The target was the immunity protein Imm1 from Streptosporangiaceae.

Target sequence: MSYDLYFARREPGQSWDEALDRTEPLPPDPVAWDNVVAQAKELLGEGDIRIVAYPPNWEMDHETTGISVNHWEGGWEMSAPYWTHGEEARRVVGLLYEVAALVERVSGFEGYDPQLGRPVAEVTDPGRAVAMFDAVADRFGRRGSVGSTM

Starting minibinder sequence: MKYYYRLKVPPSLYSLMKAFNKKLEEFEDFGEEDEEALKKWLEENKEKIKKKYPKITVEELKKKIVREPYPPDN

Co-folded model of the target and the binder:
Amino acid sequence: MSYDLYFARREPGQSWDEALDRTEPLPPDPVAWDNVVAQAKELLGEGDIRIVAYPPNWEMDHETTGISVNHWEGGWEMSAPYWTHGEEARRVVGLLYEVAALVERVSGFEGYDPQLGRPVAEVTDPGRAVAMFDAVADRFGRRGSVGSTM
Amino acid sequence: MKYYYRLKVPPSLYSLMKAFNKKLEEFEDFGEEDEEALKKWLEENKEKIKKKYPKITVEELKKKIVREPYPPDN
Repeated sequence: MSYDLYFARREPGQSWDEALDRTEPLPPDPVAWDNVVAQAKELLGEGDIRIVAYPPNWEMDHETTGISVNHWEGGWEMSAPYWTHGEEARRVVGLLYEVAALVERVSGFEGYDPQLGRPVAEVTDPGRAVAMFDAVADRFGRRGSVGSTM
Repeated sequence: MKYYYRLKVPPSLYSLMKAFNKKLEEFEDFGEEDEEALKKWLEENKEKIKKKYPKITVEELKKKIVREPYPPDN
């Protein structure tokens, strides 16, 4: 279970569900991938990023946050695991959205947040997303143990 | 041990991912037995999955369930 962001190019009148559920792969874009990776390293720090390339598919993971960026079958997807809560989750959500904006700029795809039911560009308040990280932490009994060894 | 379950499929399978994540919400804790419950859930929805994604089999999807340890407490 993770906080997921999806990316699509929508046609006029197309719903997000229609745009995101594709029956045909899109052309892979290795140049966009390389640019996303380069800019993500500047944003997140090079030492914490692992990359797995098996063309036409690519994966990037930021080890300390668990934020991932995937370019599979010409599509884009991002995720962050519910590892954190409170102030740390606020930082992770902020980074997730900064990387999502980067993917939008480089790829030309629009990002969608299905947890909030909104395009990424329309999300102005991270509080609802952070509340979901808090809720998952409570559900697994992790709120008191994340960042402590009680 | 608590586990983190994911369905590792291309982003084009968006509706399947939504349904899988919604099914995960029914579990209070992720034990080893929950992987078999998720496989059973995929089998129960075989016809819906085939109708929406005719090139995918439930047997392939069962192999895409990834079980990871939830991050260690510190």

All structures and binding effects described here were predicted by computation, and none was measured.

Round 1 made two mutations in the binder's loops, Leu13Ser and Gly31Ser. Leu13 had only grazed the target's Asp21, and Gly31 had no stable contact. Predicted binding was reduced, so the starting design remained the running best. Neither serine engaged the target, and the binder shifted: its Pro11 left target Tyr6 and Glu77, and its Ser12 lost a backbone hydrogen bond with target Arg22. Either mutation may have altered how that loop was presented.

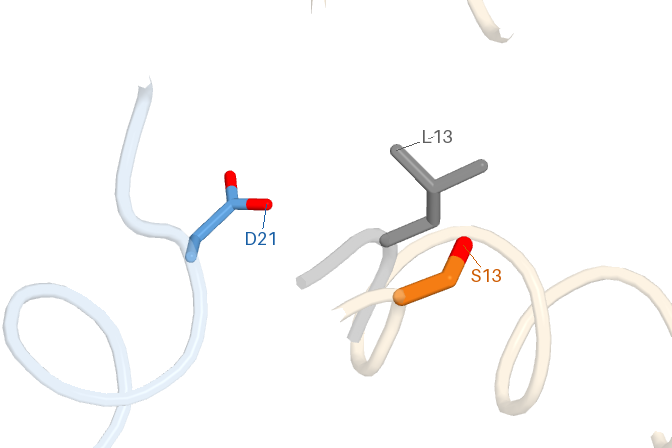
Leu13Ser near target Asp21, with the old side chain in gray, the new one in orange and the target's residues in blue. Each close-up shows one of several predicted models, with close polar atoms joined by dashes; some don't hold up in repeat predictions, and the text doesn't count them.

Round 2 tried Met17Lys in the binder's first helix, where methionine had lightly brushed target Tyr6. Predicted binding was essentially unchanged, and the mutation was not kept. The lysine lay against Tyr6 and formed a salt bridge with target Glu77, but binder Pro11 lost its own packing on Tyr6, which may have offset the new contacts.

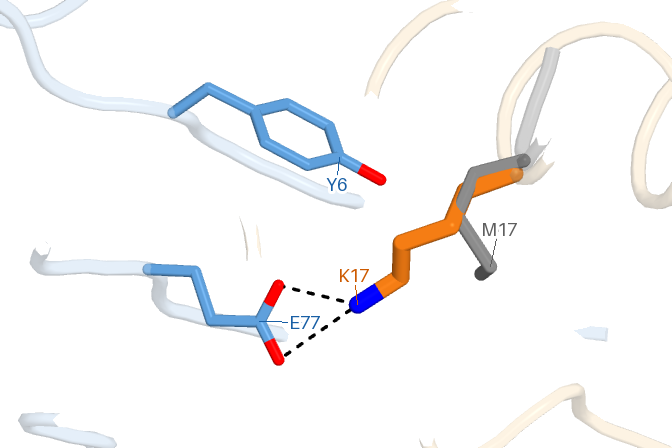
Met17Lys with target Tyr6 and Glu77.

In round 3, Tyr14Val changed a residue of the same helix that had packed against target Tyr6, Asp17, Leu20, Asp21 and Pro114, with its backbone hydrogen-bonded to Asp21. Predicted affinity fell sharply, and the binder could not be placed reliably on the target. A short, branched valine probably could not span the surface that the aromatic ring had covered.

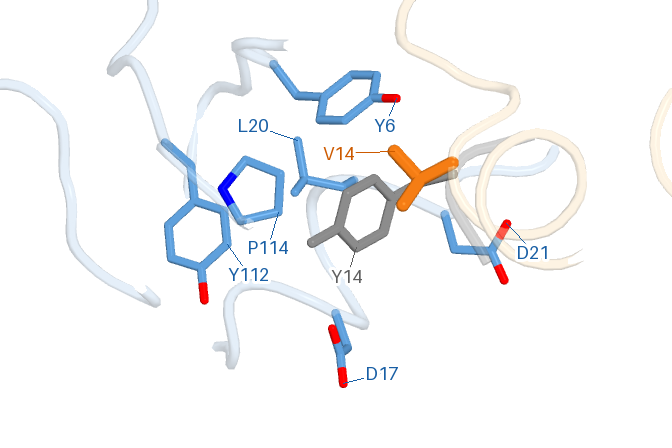
Tyr14Val among target Tyr6, Asp17, Leu20, Asp21 and Pro114.

Round 4 introduced Tyr70Asn in the binder's C-terminal loop. The tyrosine had hydrogen-bonded to the backbone of target Tyr82 and rested on target Phe140 and Arg142. Predicted binding improved, making this the running best. Asn70 itself only skimmed target Trp83, but other contacts appeared: binder Tyr4 packed against target Val136, binder Glu68 hydrogen-bonded to target Ser2, and the backbone of binder Pro69 bonded to Trp83. Removing the bulky ring may have let these residues settle against the target.

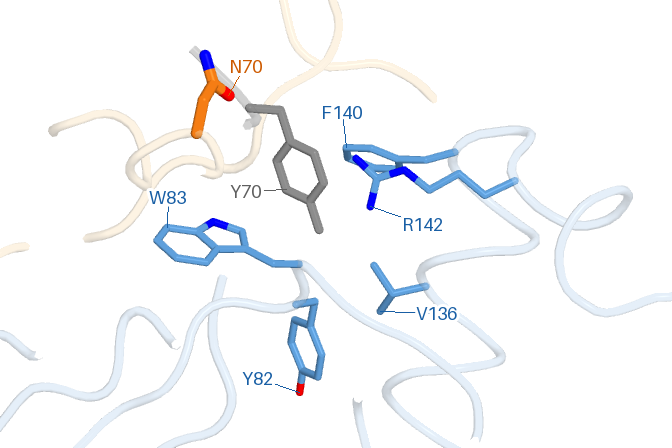
Tyr70Asn with target Tyr82, Trp83, Val136, Phe140 and Arg142.

With Asn70 carried forward, round 5 tested Val9Trp at a binder loop position in marginal contact with target Trp72. The result was a large predicted loss, with no dependable model of the complex. Tryptophan may have been too large for this spot, just ahead of the contact-making binder residues Pro10 and Pro11.

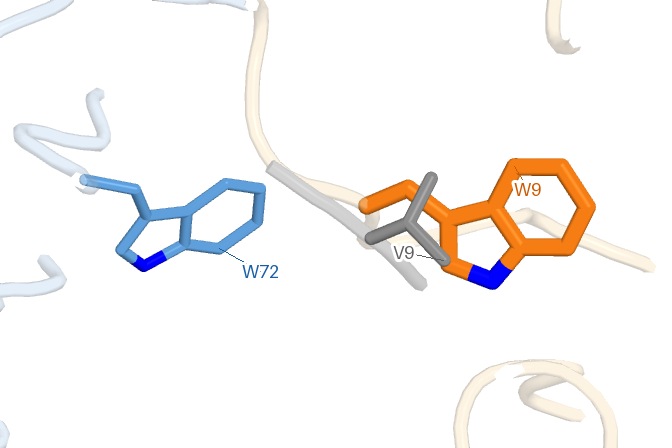
Val9Trp beside target Trp72.

Round 6 combined Ser15Leu and Asp29Gly. Ser15, in the binder's first helix, had hydrogen-bonded to target Asp21 through both side chain and backbone, while the loop residue Asp29 had no lasting contact with the target. The pair was predicted to diminish binding greatly and was discarded. No convincing bound arrangement emerged, so this round alone could not show which mutation was responsible.

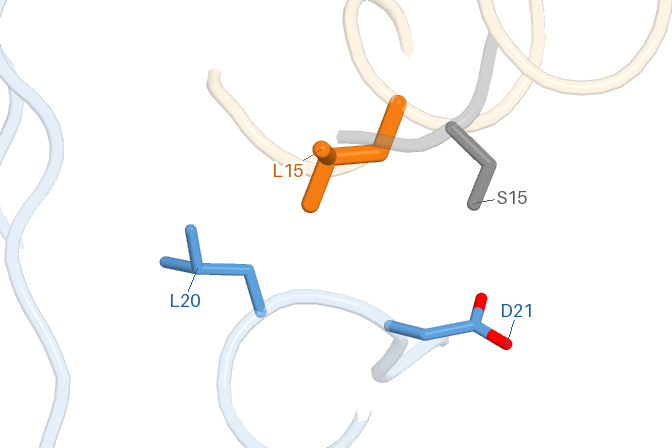
Ser15Leu with target Leu20 and Asp21.

Round 7 made Ser15Leu by itself, again removing the hydroxyl that had bonded to target Asp21. Predicted affinity rose, and Leu15 joined Asn70 in the running best. The leucine kept the backbone hydrogen bond and packed against target Asp17 and Asp21, although binder Tyr14 lost touch with target Pro114. Broader packing and leucine's preference for helices plausibly outweighed the lost contacts. The comparison also implicated Asp29Gly in round 6, alone or in combination, perhaps because glycine loosened the binder's fold.

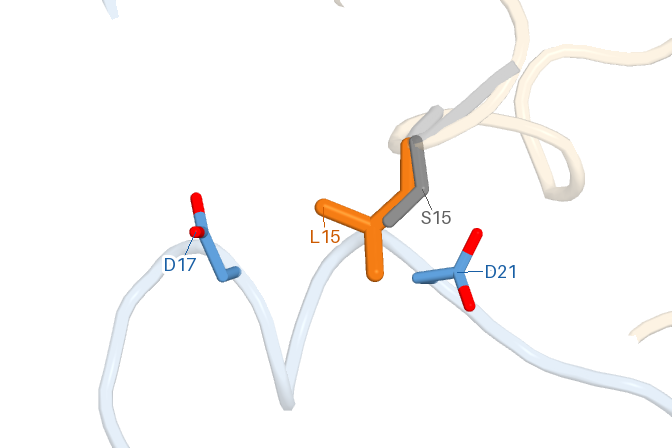
Ser15Leu with target Asp17 and Asp21.

Round 8 returned to the binder valine at the edge of target Trp72, with Val9Phe. Predicted binding was much reduced, and the binder's position became uncertain. Two aromatic replacements had now behaved alike, suggesting that a residue with little target contact can still have little room to grow.

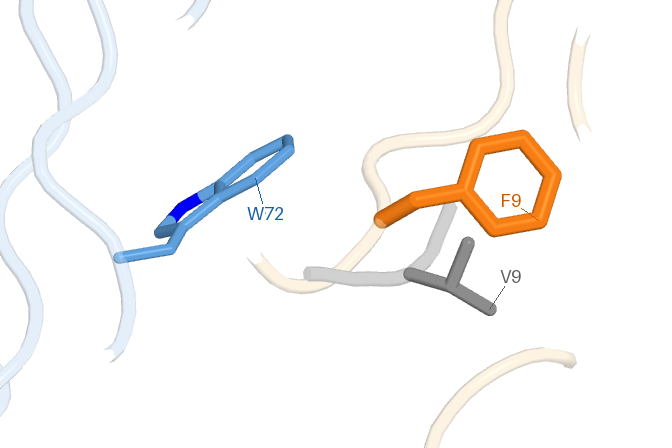
Val9Phe beside target Trp72.

Next door, Pro10Gly in round 9 replaced a proline that had leaned on target Trp72 and Glu73. Predicted affinity dropped steeply, and no trustworthy complex was obtained. Proline restricts the backbone whereas glycine frees it, so the mutation likely cost both a packing surface and the loop's shape.

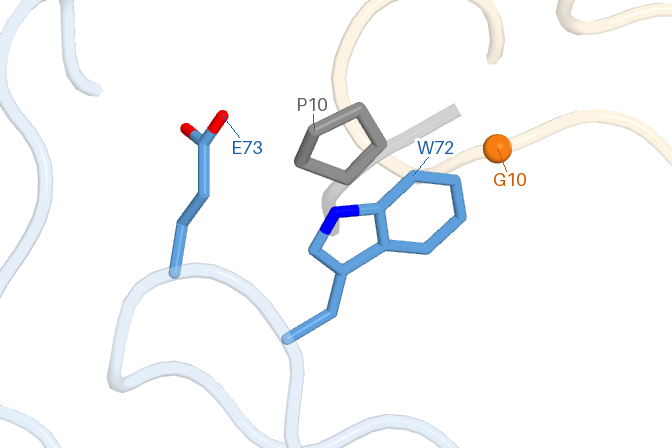
Pro10Gly with target Trp72 and Glu73, the variant overlaid on the earlier design's pose.

Round 10 tried Glu68Asn in the binder's C-terminal loop, where glutamate had packed against target Met1 and hydrogen-bonded to target Ser2. This brought a large predicted loss and left the binding mode unresolved. Asparagine is shorter and uncharged, and it may have been unable to hold the target's N-terminus in the same way.

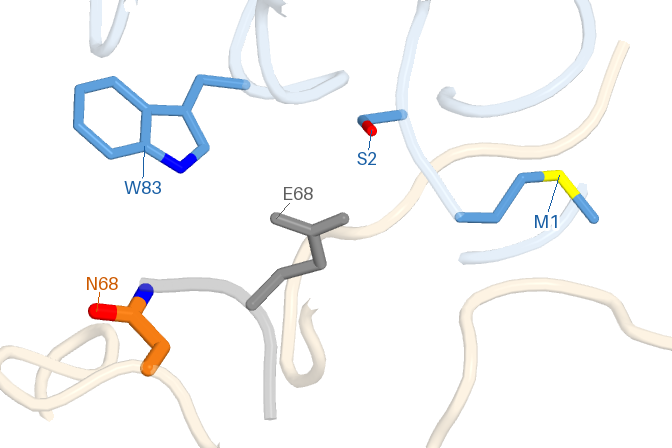
Glu68Asn with target Met1, Ser2 and Trp83, the variant overlaid on the earlier design's pose.

Round 11 made Tyr53Gly at a binder loop residue that had both packed against and hydrogen-bonded to target Asp21. The mutation was predicted to diminish binding severely, and the model offered no credible placement. Glycine has neither ring nor hydroxyl, so it probably gave up both interactions while making the loop more flexible.

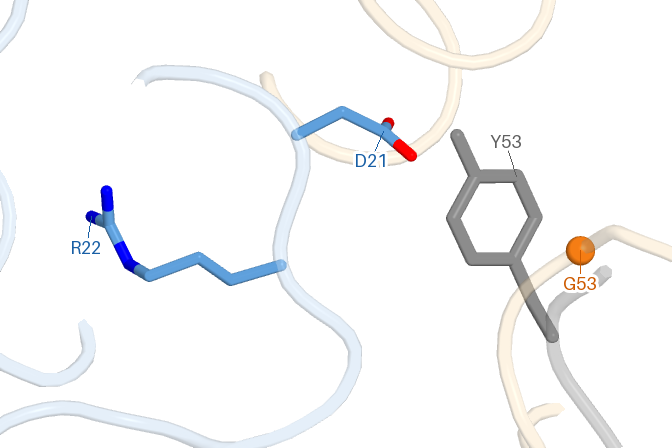
Tyr53Gly with target Asp21 and Arg22, the variant overlaid on the earlier design's pose.

In round 12, Asn70Ile replaced the binder asparagine that just reached target Trp83. Predicted affinity fell far below that of the running best. Isoleucine packed against target Phe140 and Arg142, as the original tyrosine had, and binder Tyr4 gained a hydrogen bond to the backbone of target Tyr82. However, binder Lys2, Pro11 and Ser12 lost their respective contacts with target Phe140, Tyr6 and Arg22. A hydrophobic residue here may have drawn the binder toward Phe140 at the expense of the wider interface.

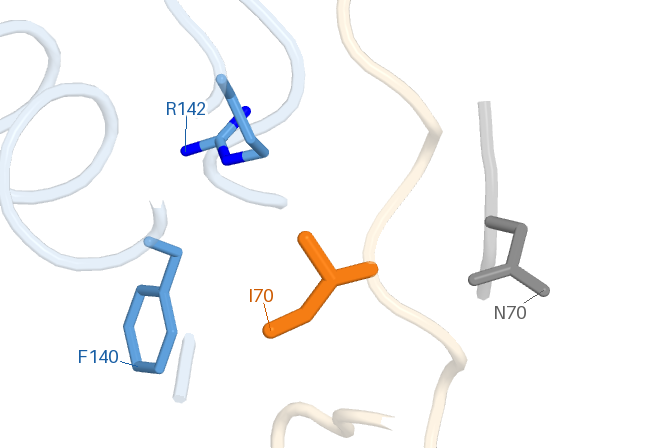
Asn70Ile with target Phe140 and Arg142, the old binder overlaid on the new pose.

Round 13 tested Arg6Leu in the binder's first strand. In the running best, this arginine formed a salt bridge with target Glu77 and a hydrogen bond with target Ser79. Predicted binding was greatly reduced, with no well-defined complex to inspect. Leucine's side chain can make neither interaction, which probably left it poorly matched to this polar patch.

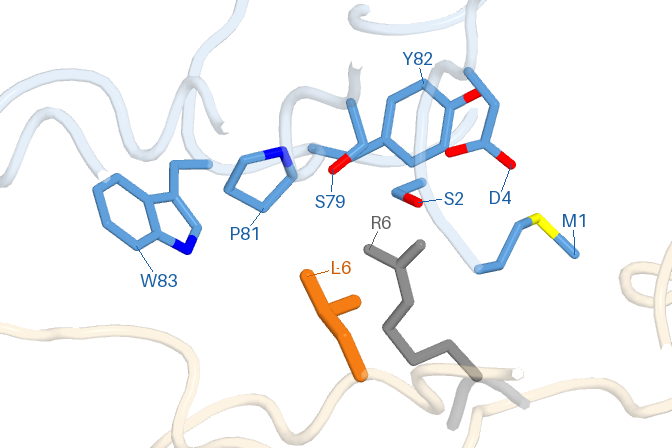
Arg6Leu with target residues including Asp4 and Ser79, the variant overlaid on the earlier design's pose.

Round 14 paired Pro11Thr with Met17Lys. Binder Pro11 had nestled against target Tyr6, Trp72, Gly75, Trp76 and Glu77, while binder Met17 had only a glancing contact with Tyr6. Together the mutations were predicted to boost binding, and both entered the running best. Thr11 packed against target Tyr6 and Leu20 and hydrogen-bonded to Glu77, while Lys17 lay on Tyr6 and formed a salt bridge with Glu77. Target Thr23 also gained packing from binder Ser12 and Tyr53, plus a backbone hydrogen bond with Ser12. Each new side chain offers carbon surface and a polar group, which plausibly suited an aromatic ring beside an acid. The neutral result in round 2 hinted that Thr11 mattered, but that was a different background, and Pro11Thr was not tested alone.

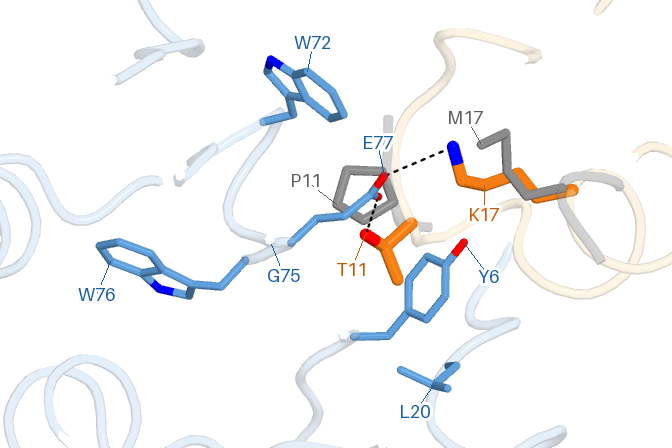
Pro11Thr and Met17Lys with target Tyr6, Leu20, Trp72, Gly75, Trp76 and Glu77.

Round 15 made Lys17Leu and Phe30Ser. Binder Lys17 had engaged target Tyr6 and Glu77, and the loop residue Phe30 had rested against target Arg139 and Phe140. The predicted loss was large, and neither mutation was kept. Leu17 retained the Tyr6 packing without the salt bridge, and Ser30 made no persistent contact. Binder Thr11 traded its contacts with target Leu20 and Glu77 for a hydrogen bond to target Arg22, while binder Arg6 paired with Glu77. Losing the lysine's charge, the aromatic packing or both could explain the result.

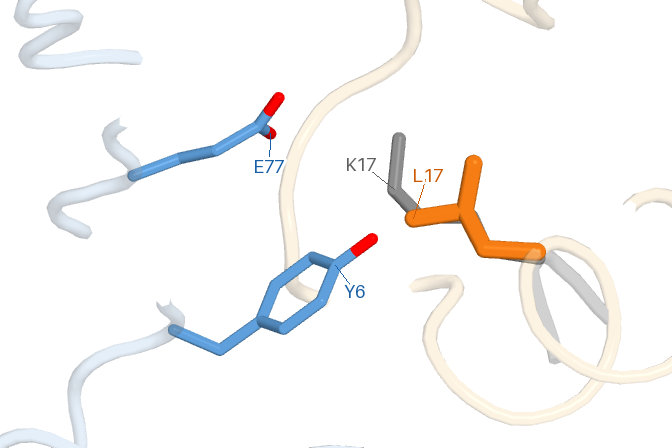
Lys17Leu with target Tyr6 and Glu77.

Round 16 combined Leu15Lys with Asn70Tyr, replacing the leucine that lay on target Asp17 and Asp21 and the asparagine that skimmed target Trp83. Predicted affinity fell heavily. Lys15 formed a salt bridge with Asp21, and Tyr70 packed against target Tyr82, Trp83 and Phe140 while bonding to the Tyr82 backbone. Binder Tyr4, Thr11 and Ser12 found new partners, but Tyr4 left target Val136 and Phe140, and Thr11 left target Tyr6. This fitted the idea that a hydrophobic group at position 70 disturbed other contacts, though Lys15 may have contributed.

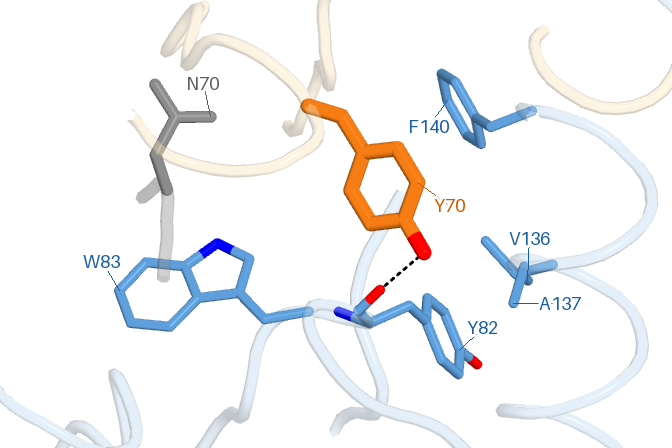
Asn70Tyr with target Tyr82, Trp83, Val136 and Phe140, the old binder overlaid on the new pose.

Round 17 tried Thr11Tyr, where the binder's threonine had contacted target Tyr6, Leu20 and Glu77. Predicted binding was strongly reduced, so the running best stood. The tyrosine made only faint contact with target Glu73 and Glu77. Binder Ser12 gained a hydrogen bond to the backbone of target Arg22, but both it and binder Tyr53 lost hold of target Thr23. The ring was probably too large for a site that had accommodated proline and threonine.

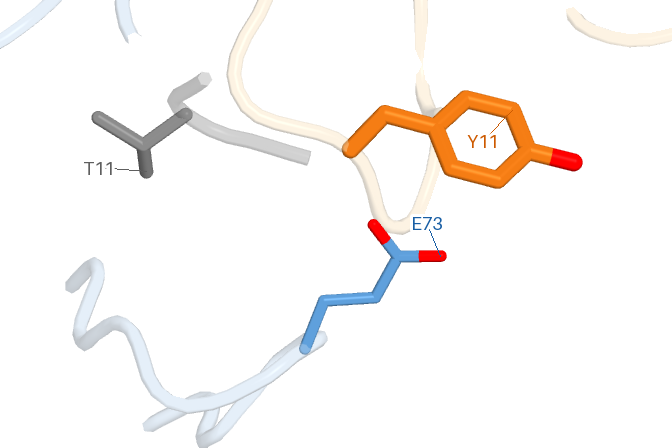
Thr11Tyr near target Glu73, the old binder overlaid on the new pose.

The best design overall came from round 14 and carried Pro11Thr, Ser15Leu, Met17Lys and Tyr70Asn. Its predicted binding was greatly improved over the start, and its interface was modelled with confidence.

Final sequence: MKYYYRLKVPTSLYLLKKAFNKKLEEFEDFGEEDEEALKKWLEENKEKIKKKYPKITVEELKKKIVREPNPPDN

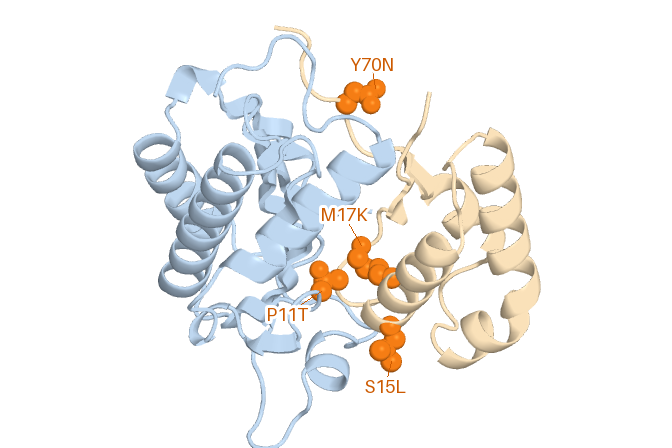
The whole final complex, with the target in pale blue, the binder in pale orange and the side chains that differ from the start as orange spheres.

The predictions favored a binder that covered the target's Tyr6, Glu77 and the stretch from Asp17 to Thr23 with a mix of packing and polar contacts. On the binder, that meant an aromatic Tyr14, a leucine at 15, and a compact Thr11 together with a positively charged Lys17, supported by Tyr53 against target Asp21 and a rigid Pro10 in the loop. At a second patch, binder Tyr4 and Phe30 supplied aromatic packing around target Phe140, Glu68 held target Met1 and Ser2, and the binder's C-terminal prolines lay against target Trp83. A small, polar asparagine was preferred at binder position 70, and arginine over leucine at position 6, even though neither was among the final design's main contacts.

The predictions disfavored aromatic rings at binder positions 9 and 11, valine at 14, asparagine at 68, glycine at 10, 53 and probably 29, and tyrosine or isoleucine at 70. Across these positions, they favored side chains that let both patches stay seated over those that added local contacts while dislodging others.